# Mutations in a helical minibinder against a capsid protein

The binder covered a surface of the capsid protein made of β-strands and adjoining loops, where charged and polar side chains lay beside hydrophobic patches and accessible backbone. The 91-residue starting design met this surface mainly through its second and third helices.

Target sequence: MASNFTQFVLVDNGGTGDVTVAPSNFANGVAEWISSNSRSQAYKVTCSVRQSSAQNRKYTIKVEVPKVATQTVGGVELPVAAWRSYLNMELTIPIFATNSDCELIVKAMQGLLKDGNPIPSAIAANSGIY

Starting binder: SEEDKLKKKLNKQFKELAKKRKKAAKKVEGAGKSSKDENMKLIKELQELIDEAQDLGSDYFQLDDDEEMDAVRKVIPQLLDLFEKVVKYLQ

Predicted starting complex, target first:
């Protein structure tokens, strides 16, 4: 069975400015992908899965999005890691869920974030739901 | 537990960051009288401290430690303010 711990495009900007994250660590059941930037300026994705109770399996998925600011002094660019935004998601699935049940959940996640739908539109506009 | 050991390590690193910030703040107070080379070294020192703070924030986030994440978030603007002050002397 082929490994799924492979690099992927996290932010698709149409080629130019794409953010690709690559496998960087897999310890204690936590898979980590990171972009090629320095650690403080890198995108980070982590994913783990565990049986969280007798009847439930839980995925914990985290994304860190950096903001790098640049100052210029005497023709020298001085980048600084100004802040990070954090995405924390948990998915709880019954241990008896079939592959088809899990595929439906993935489709729901894709629909939730589909371009033009209410939640991604609100986030991109820095607004609430109205 | 391994998570408790990591949290203790991070808490120690955060305390050391606070000490480094105080030392850097004193250097920034004197930046107007310092040479260009001294201020460029101070800028690199501040960049490193900001990087350490961002790494701590990331590590606390991965541990679901909201309290320490918030504490780090408050320190980062303080470090950025120091960085900006030194940049102004060099512009």

All structures and effects on binding were computed rather than measured. Each step mutated the best design so far and was compared with it, and mutations were carried forward only where stated. Mutated residues always belong to the binder.

## Step 1: L80->Q, F83->A, V87->Q, Q91->E

In helix 3, L80 rested on target V80 and A82, F83 on target Q71 and V80, and V87 on target Q71. The terminal Q91 grazed target Q71 to V73. The calculation disfavored these mutations. Q80 hydrogen-bonded to the backbone of target A82, but Q87 only brushed target V73, and A83 and E91 had no stable partner. Lost hydrophobic packing probably outweighed the new bond.

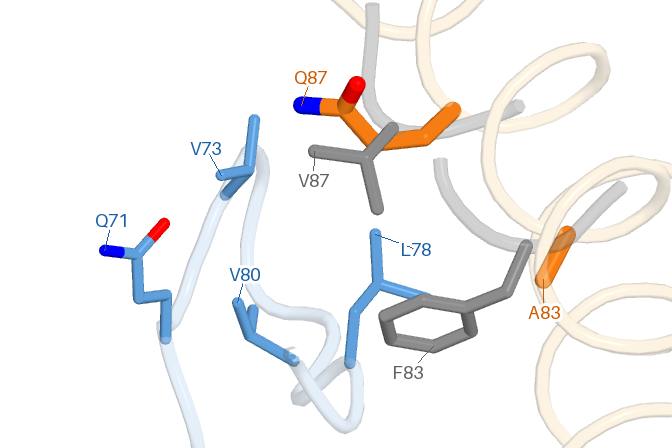
V87->Q and F83->A near target Q71, V73 and V80, with old side chains gray, new ones orange and target residues blue. Here and below, any dashes link polar atoms that lie close in one sampled model; the text counts only contacts that most of the models share.

## Step 2: D51->S, M69->P

D51 in helix 2 hydrogen-bonded to target S40, and M69 in helix 3 lay against target Y86. The pair was strongly disfavored, and the binder could not be placed reliably. Proline may have distorted helix 3, although its effect was not isolated.

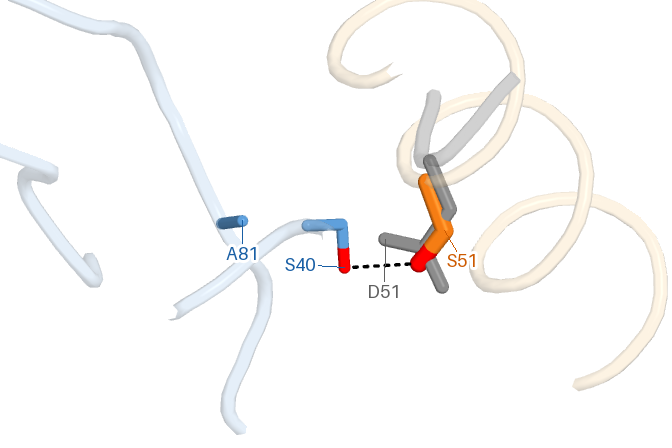
D51->S beside target S40 and A81.

## Step 3: D51->Q, R73->K

D51 bonded to target S40, and R73 in helix 3 to the backbone of target R84. This variant was disfavored by the calculation. Q51 touched target R39 and bonded to the S40 backbone, while K73 leaned on target Y86. Binder Q47 and Q54 lost bonds to the backbone of target P79 and A81, suggesting that helix 2 had shifted.

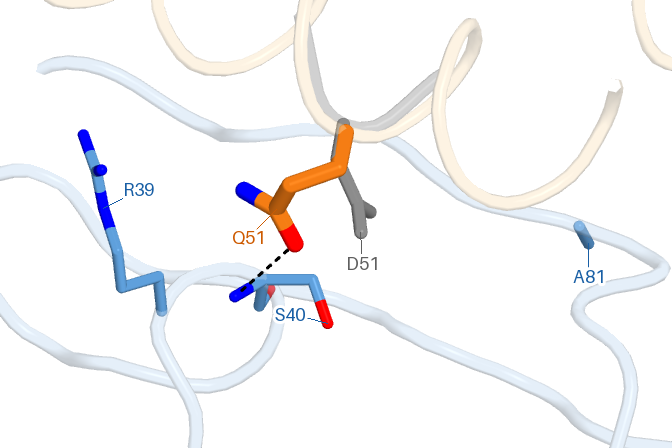
D51->Q with target R39, S40 and A81.

## Step 4: K8->A, F14->Y, L80->Q, Y89->L

Only L80 had steady target contacts, with V80 and A82; K8 and F14 in helix 1 and Y89 in helix 3 had none. The calculation strongly disfavored the set and gave no dependable complex. The binder's own fold may have suffered, but the contacts offered no explanation.

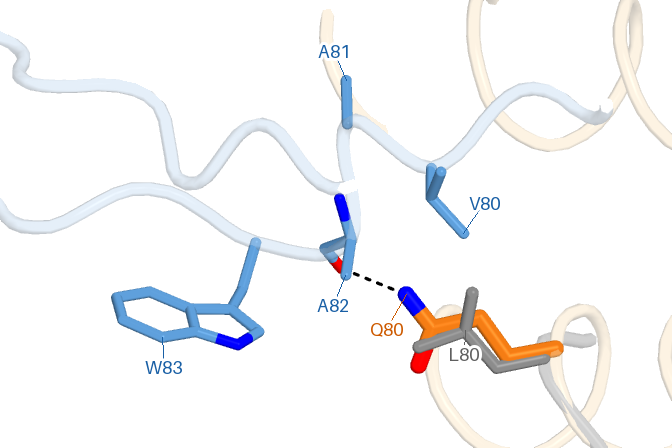
L80->Q near target V80, A81, A82 and W83.

## Step 5: Q54->R, G57->A, M69->I, Q91->N

Q54 in helix 2 lay on target A81, W83 and R84 and bonded to the A81 and A82 backbone. M69 and, faintly, G57 touched target Y86, while Q91 grazed target Q71 to V73. The combination was heavily disfavored, leaving the binder's position uncertain. Repulsion between the new arginine and target R84 was one possible cause.

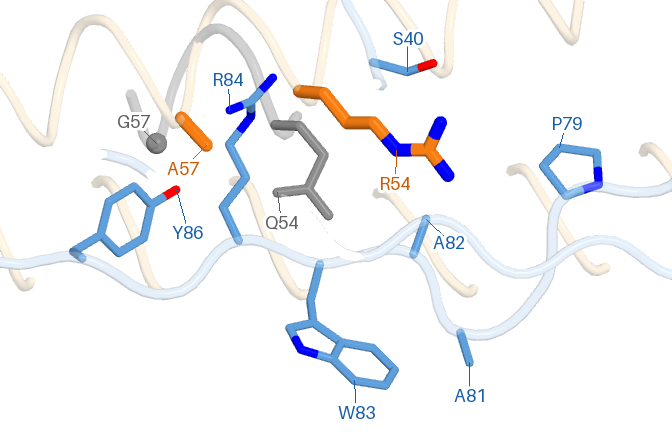
Q54->R and G57->A facing target A81 to R84 and Y86.

## Step 6: D55->E, Q91->N

D55 in helix 2 rested against target R39, and Q91 made only glancing contact with target Q71 to V73. The calculation favored the pair, and both were carried forward. E55 formed a salt bridge with target R39 and touched S40, plausibly through its longer reach. N91 bonded to the backbone of target T72 and G74. Either gain could have offset the weakened packing of binder I43 and L80.

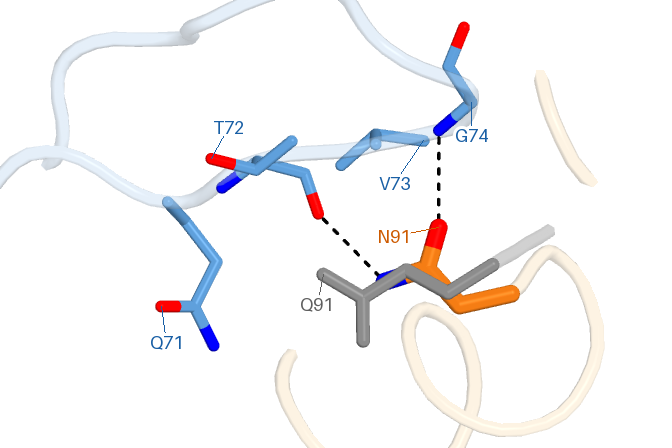
Q91->N alongside target Q71 to G74.

## Step 7: D51->L, F83->E

D51 held its hydrogen bond to target S40, and F83 covered target Q71 and V80. Their replacement was strongly disfavored. L51 touched target S40 without bonding, E83 lay against target L78 and P79, and helix 2 lost bonds to the target backbone. Removing a polar bond and setting a charge among nonpolar residues were both plausible costs.

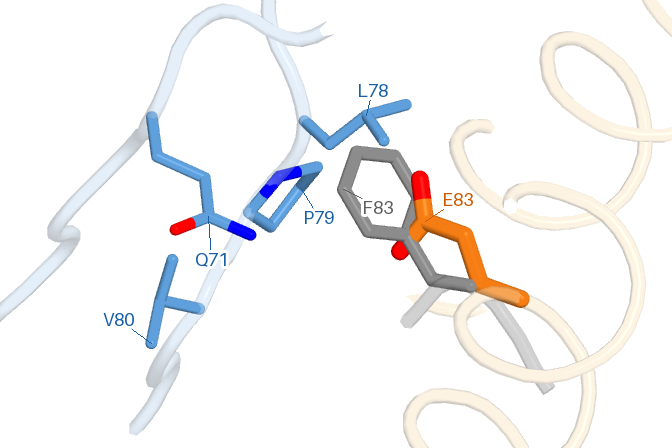
F83->E among target Q71, L78, P79 and V80.

## Step 8: I50->W, F61->W

In helix 2, I50 contacted target V80 and A81. F61 lay across target K62, E64, Y86 and N88, its backbone bonded to K62. The calculation strongly disfavored the two tryptophans. No trustworthy arrangement emerged, perhaps because one or both rings were too bulky.

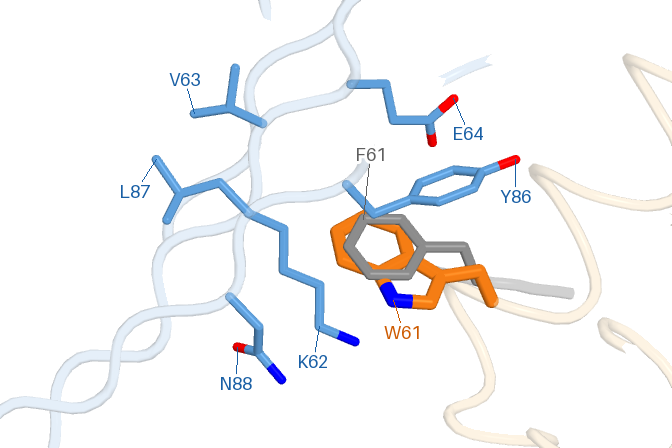
F61->W near target K62, E64, Y86 and N88.

## Step 9: I43->V, Q47->K

I43 in helix 2 only skimmed target L78, and Q47 bonded to the backbone of target P79. These mutations were favored by the calculation and joined the best design so far. V43 settled on target V73 and K47 on target L78. The new nonpolar contacts may have compensated for losing the backbone bond and the contact of binder I50 with target A81.

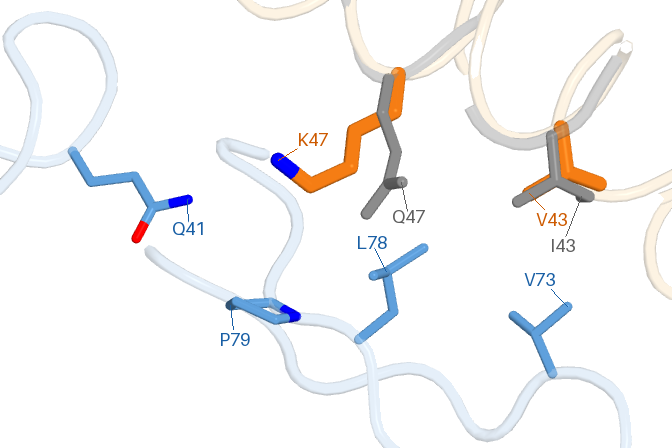
Q47->K and I43->V with target Q41, V73, L78 and P79.

## Step 10: S58->F, L90->F

S58 in helix 2 hydrogen-bonded to target K44 and E64, while L90 in helix 3 lightly touched target V73 and G74. The variant was strongly disfavored and could not be positioned with confidence. Phenylalanine cannot make serine's side-chain bonds and may have crowded this charged site.

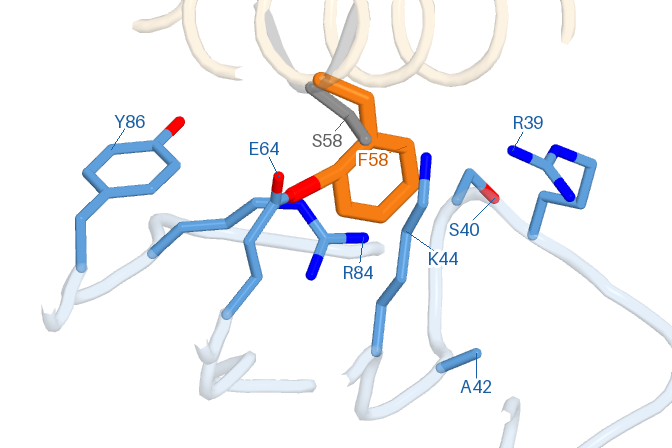
S58->F near target K44, E64, R84 and Y86.

## Step 11: K47->N, E67->D, Q78->M, Y89->L

K47 lay on target L78, whereas the three helix 3 residues had no lasting target contact. The calculation was essentially indifferent, and the mutations were not kept. N47 bonded to the backbone of target P79, and the other three stayed out of contact. Position 47 appeared to tolerate either packing or hydrogen bonding.

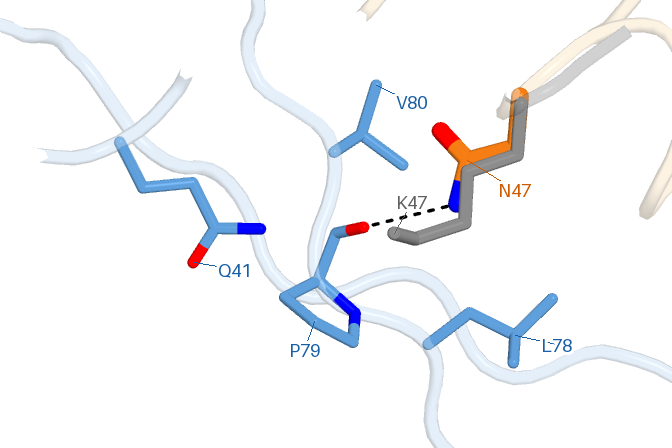
K47->N beside target Q41, L78, P79 and V80.

## Step 12: E55->K, L80->M

E55 paired with target R39 and touched S40, and L80 rested on target A82. This step was disfavored by a wide margin. M80 reached both target V80 and A82, but K55 lost contact, and binder D59 also lost its salt bridge to target R39. Charge reversal beside that arginine was the likelier cause.

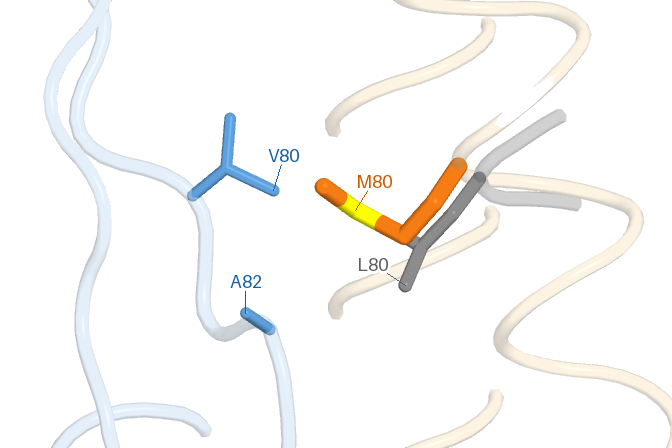
L80->M next to target V80 and A82.

## Step 13: E2->Y, Q54->F, G57->Q, L80->Q

E2 in helix 1 had no steady partner. Q54 touched target S40, A81, W83 and R84 and bonded to the A81 and A82 backbone. G57 grazed target Y86, and L80 met target A82. The calculation favored the set, and all four were retained.

Y2 reached target N28, and F54 lay along target A81 to R84. Q57 pressed against target Y86 and bonded to it, and Q80 bonded to the backbone of target A82. Broader coverage may have repaid the hydrogen bonds lost at binder positions 54 and 73, although no single mutation could be credited.

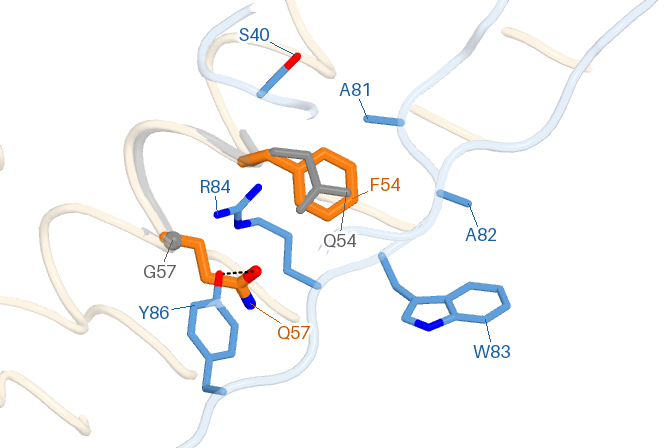
Q54->F and G57->Q with target S40, A81 to R84 and Y86.

## Step 14: F54->Y, F61->Y

F54 covered target A81 to R84, and F61 covered target K62, E64, Y86 and N88. Adding a hydroxyl to each ring was disfavored. Y54 bonded to the backbone of target A82 and W83, and Y61 to that of target L87. However, Y61 lost target N88 and binder F83 lost target Q71. The new bonds may not have repaid these losses and the cost of stripping water from the hydroxyls.

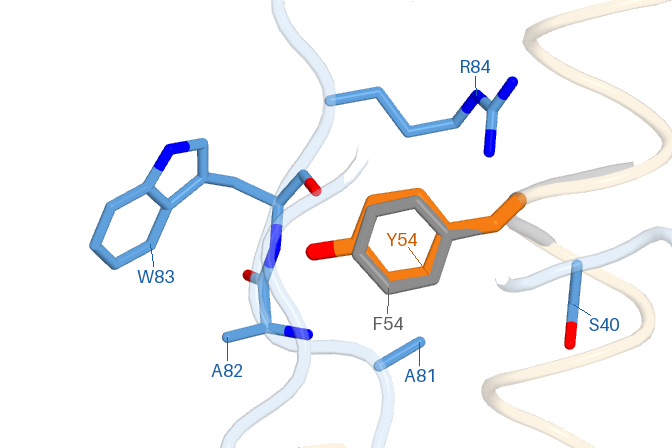
F54->Y beside target S40 and A81 to R84.

## Step 15: M40->H, E55->F, S58->I, F83->Y

M40 in helix 2 touched target V73, E55 paired with target R39, S58 bonded to target K44 and E64, and F83 lay on target Q71 and V80. The calculation heavily disfavored the changes and yielded no reliable placement. Losing the polar groups at positions 55 and 58 plausibly contributed.

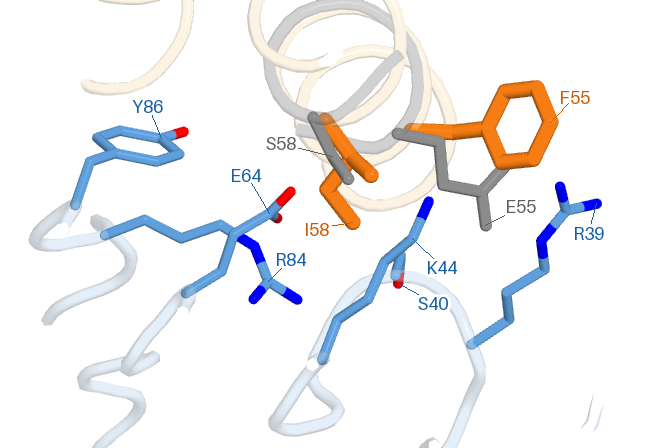
S58->I and E55->F near target R39, S40, K44 and E64.

## Step 16: Q62->R, M69->L

Q62 in helix 2 bonded to target T46 and E64 and, through its backbone, to target K62. M69 rested on target Y86. The pair was strongly disfavored. R62 kept the backbone bond and gained a salt bridge to target E32, but lost its other bonds and approached the positive target K44. L69 lost contact. Both repulsion and lost interactions may have mattered.

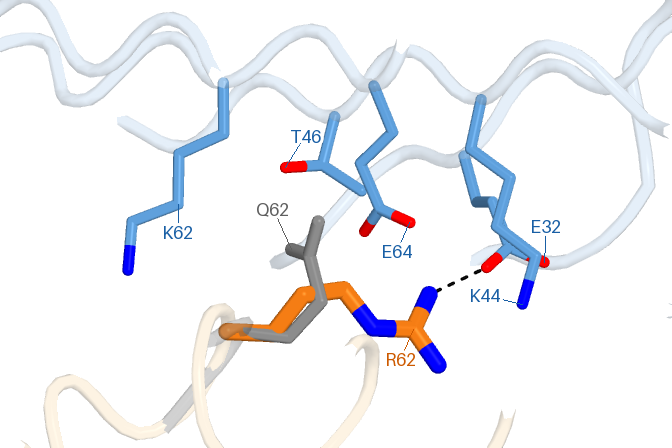
Q62->R among target E32, K44, T46, K62 and E64.

## The best design and what the target wants

The best design came from step 13 and was strongly favored over the start, with a confidently predicted interface. It carried E2->Y, I43->V, Q47->K, Q54->F, D55->E, G57->Q, L80->Q and Q91->N.

Final binder: SYEDKLKKKLNKQFKELAKKRKKAAKKVEGAGKSSKDENMKLVKELKELIDEAFELQSDYFQLDDDEEMDAVRKVIPQLQDLFEKVVKYLN

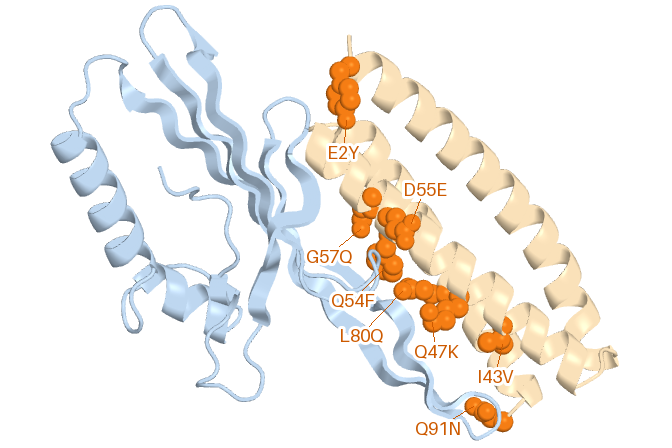
The final complex, with the target pale blue, the binder pale orange and side chains that differ from the start as orange spheres.

Because mutations came in groups, preferences at single positions remained inferences: L80->Q and Q91->N each appeared in both favored and disfavored sets.

On the target's polar patch, the predictions favored acidic binder residues at 55 and 59 facing R39, aspartate at 51 facing S40, serine at 58 between K44 and E64, and glutamine at 62 facing T46 and E64. Along the target's strands, they favored phenylalanine at binder positions 54, 61 and 83, methionine at 69 against Y86, and nonpolar side chains at 40, 43 and 87 around V73. Amides at binder positions 57, 80 and 91 supplied hydrogen bonds to target Y86 and the target backbone.

The predictions disfavored designs that placed positive charge near target R39, K44 or R84, or bulky hydrophobic residues at binder position 58. The same held for designs that enlarged the ring at 61 or replaced binder D51, M69 or F83.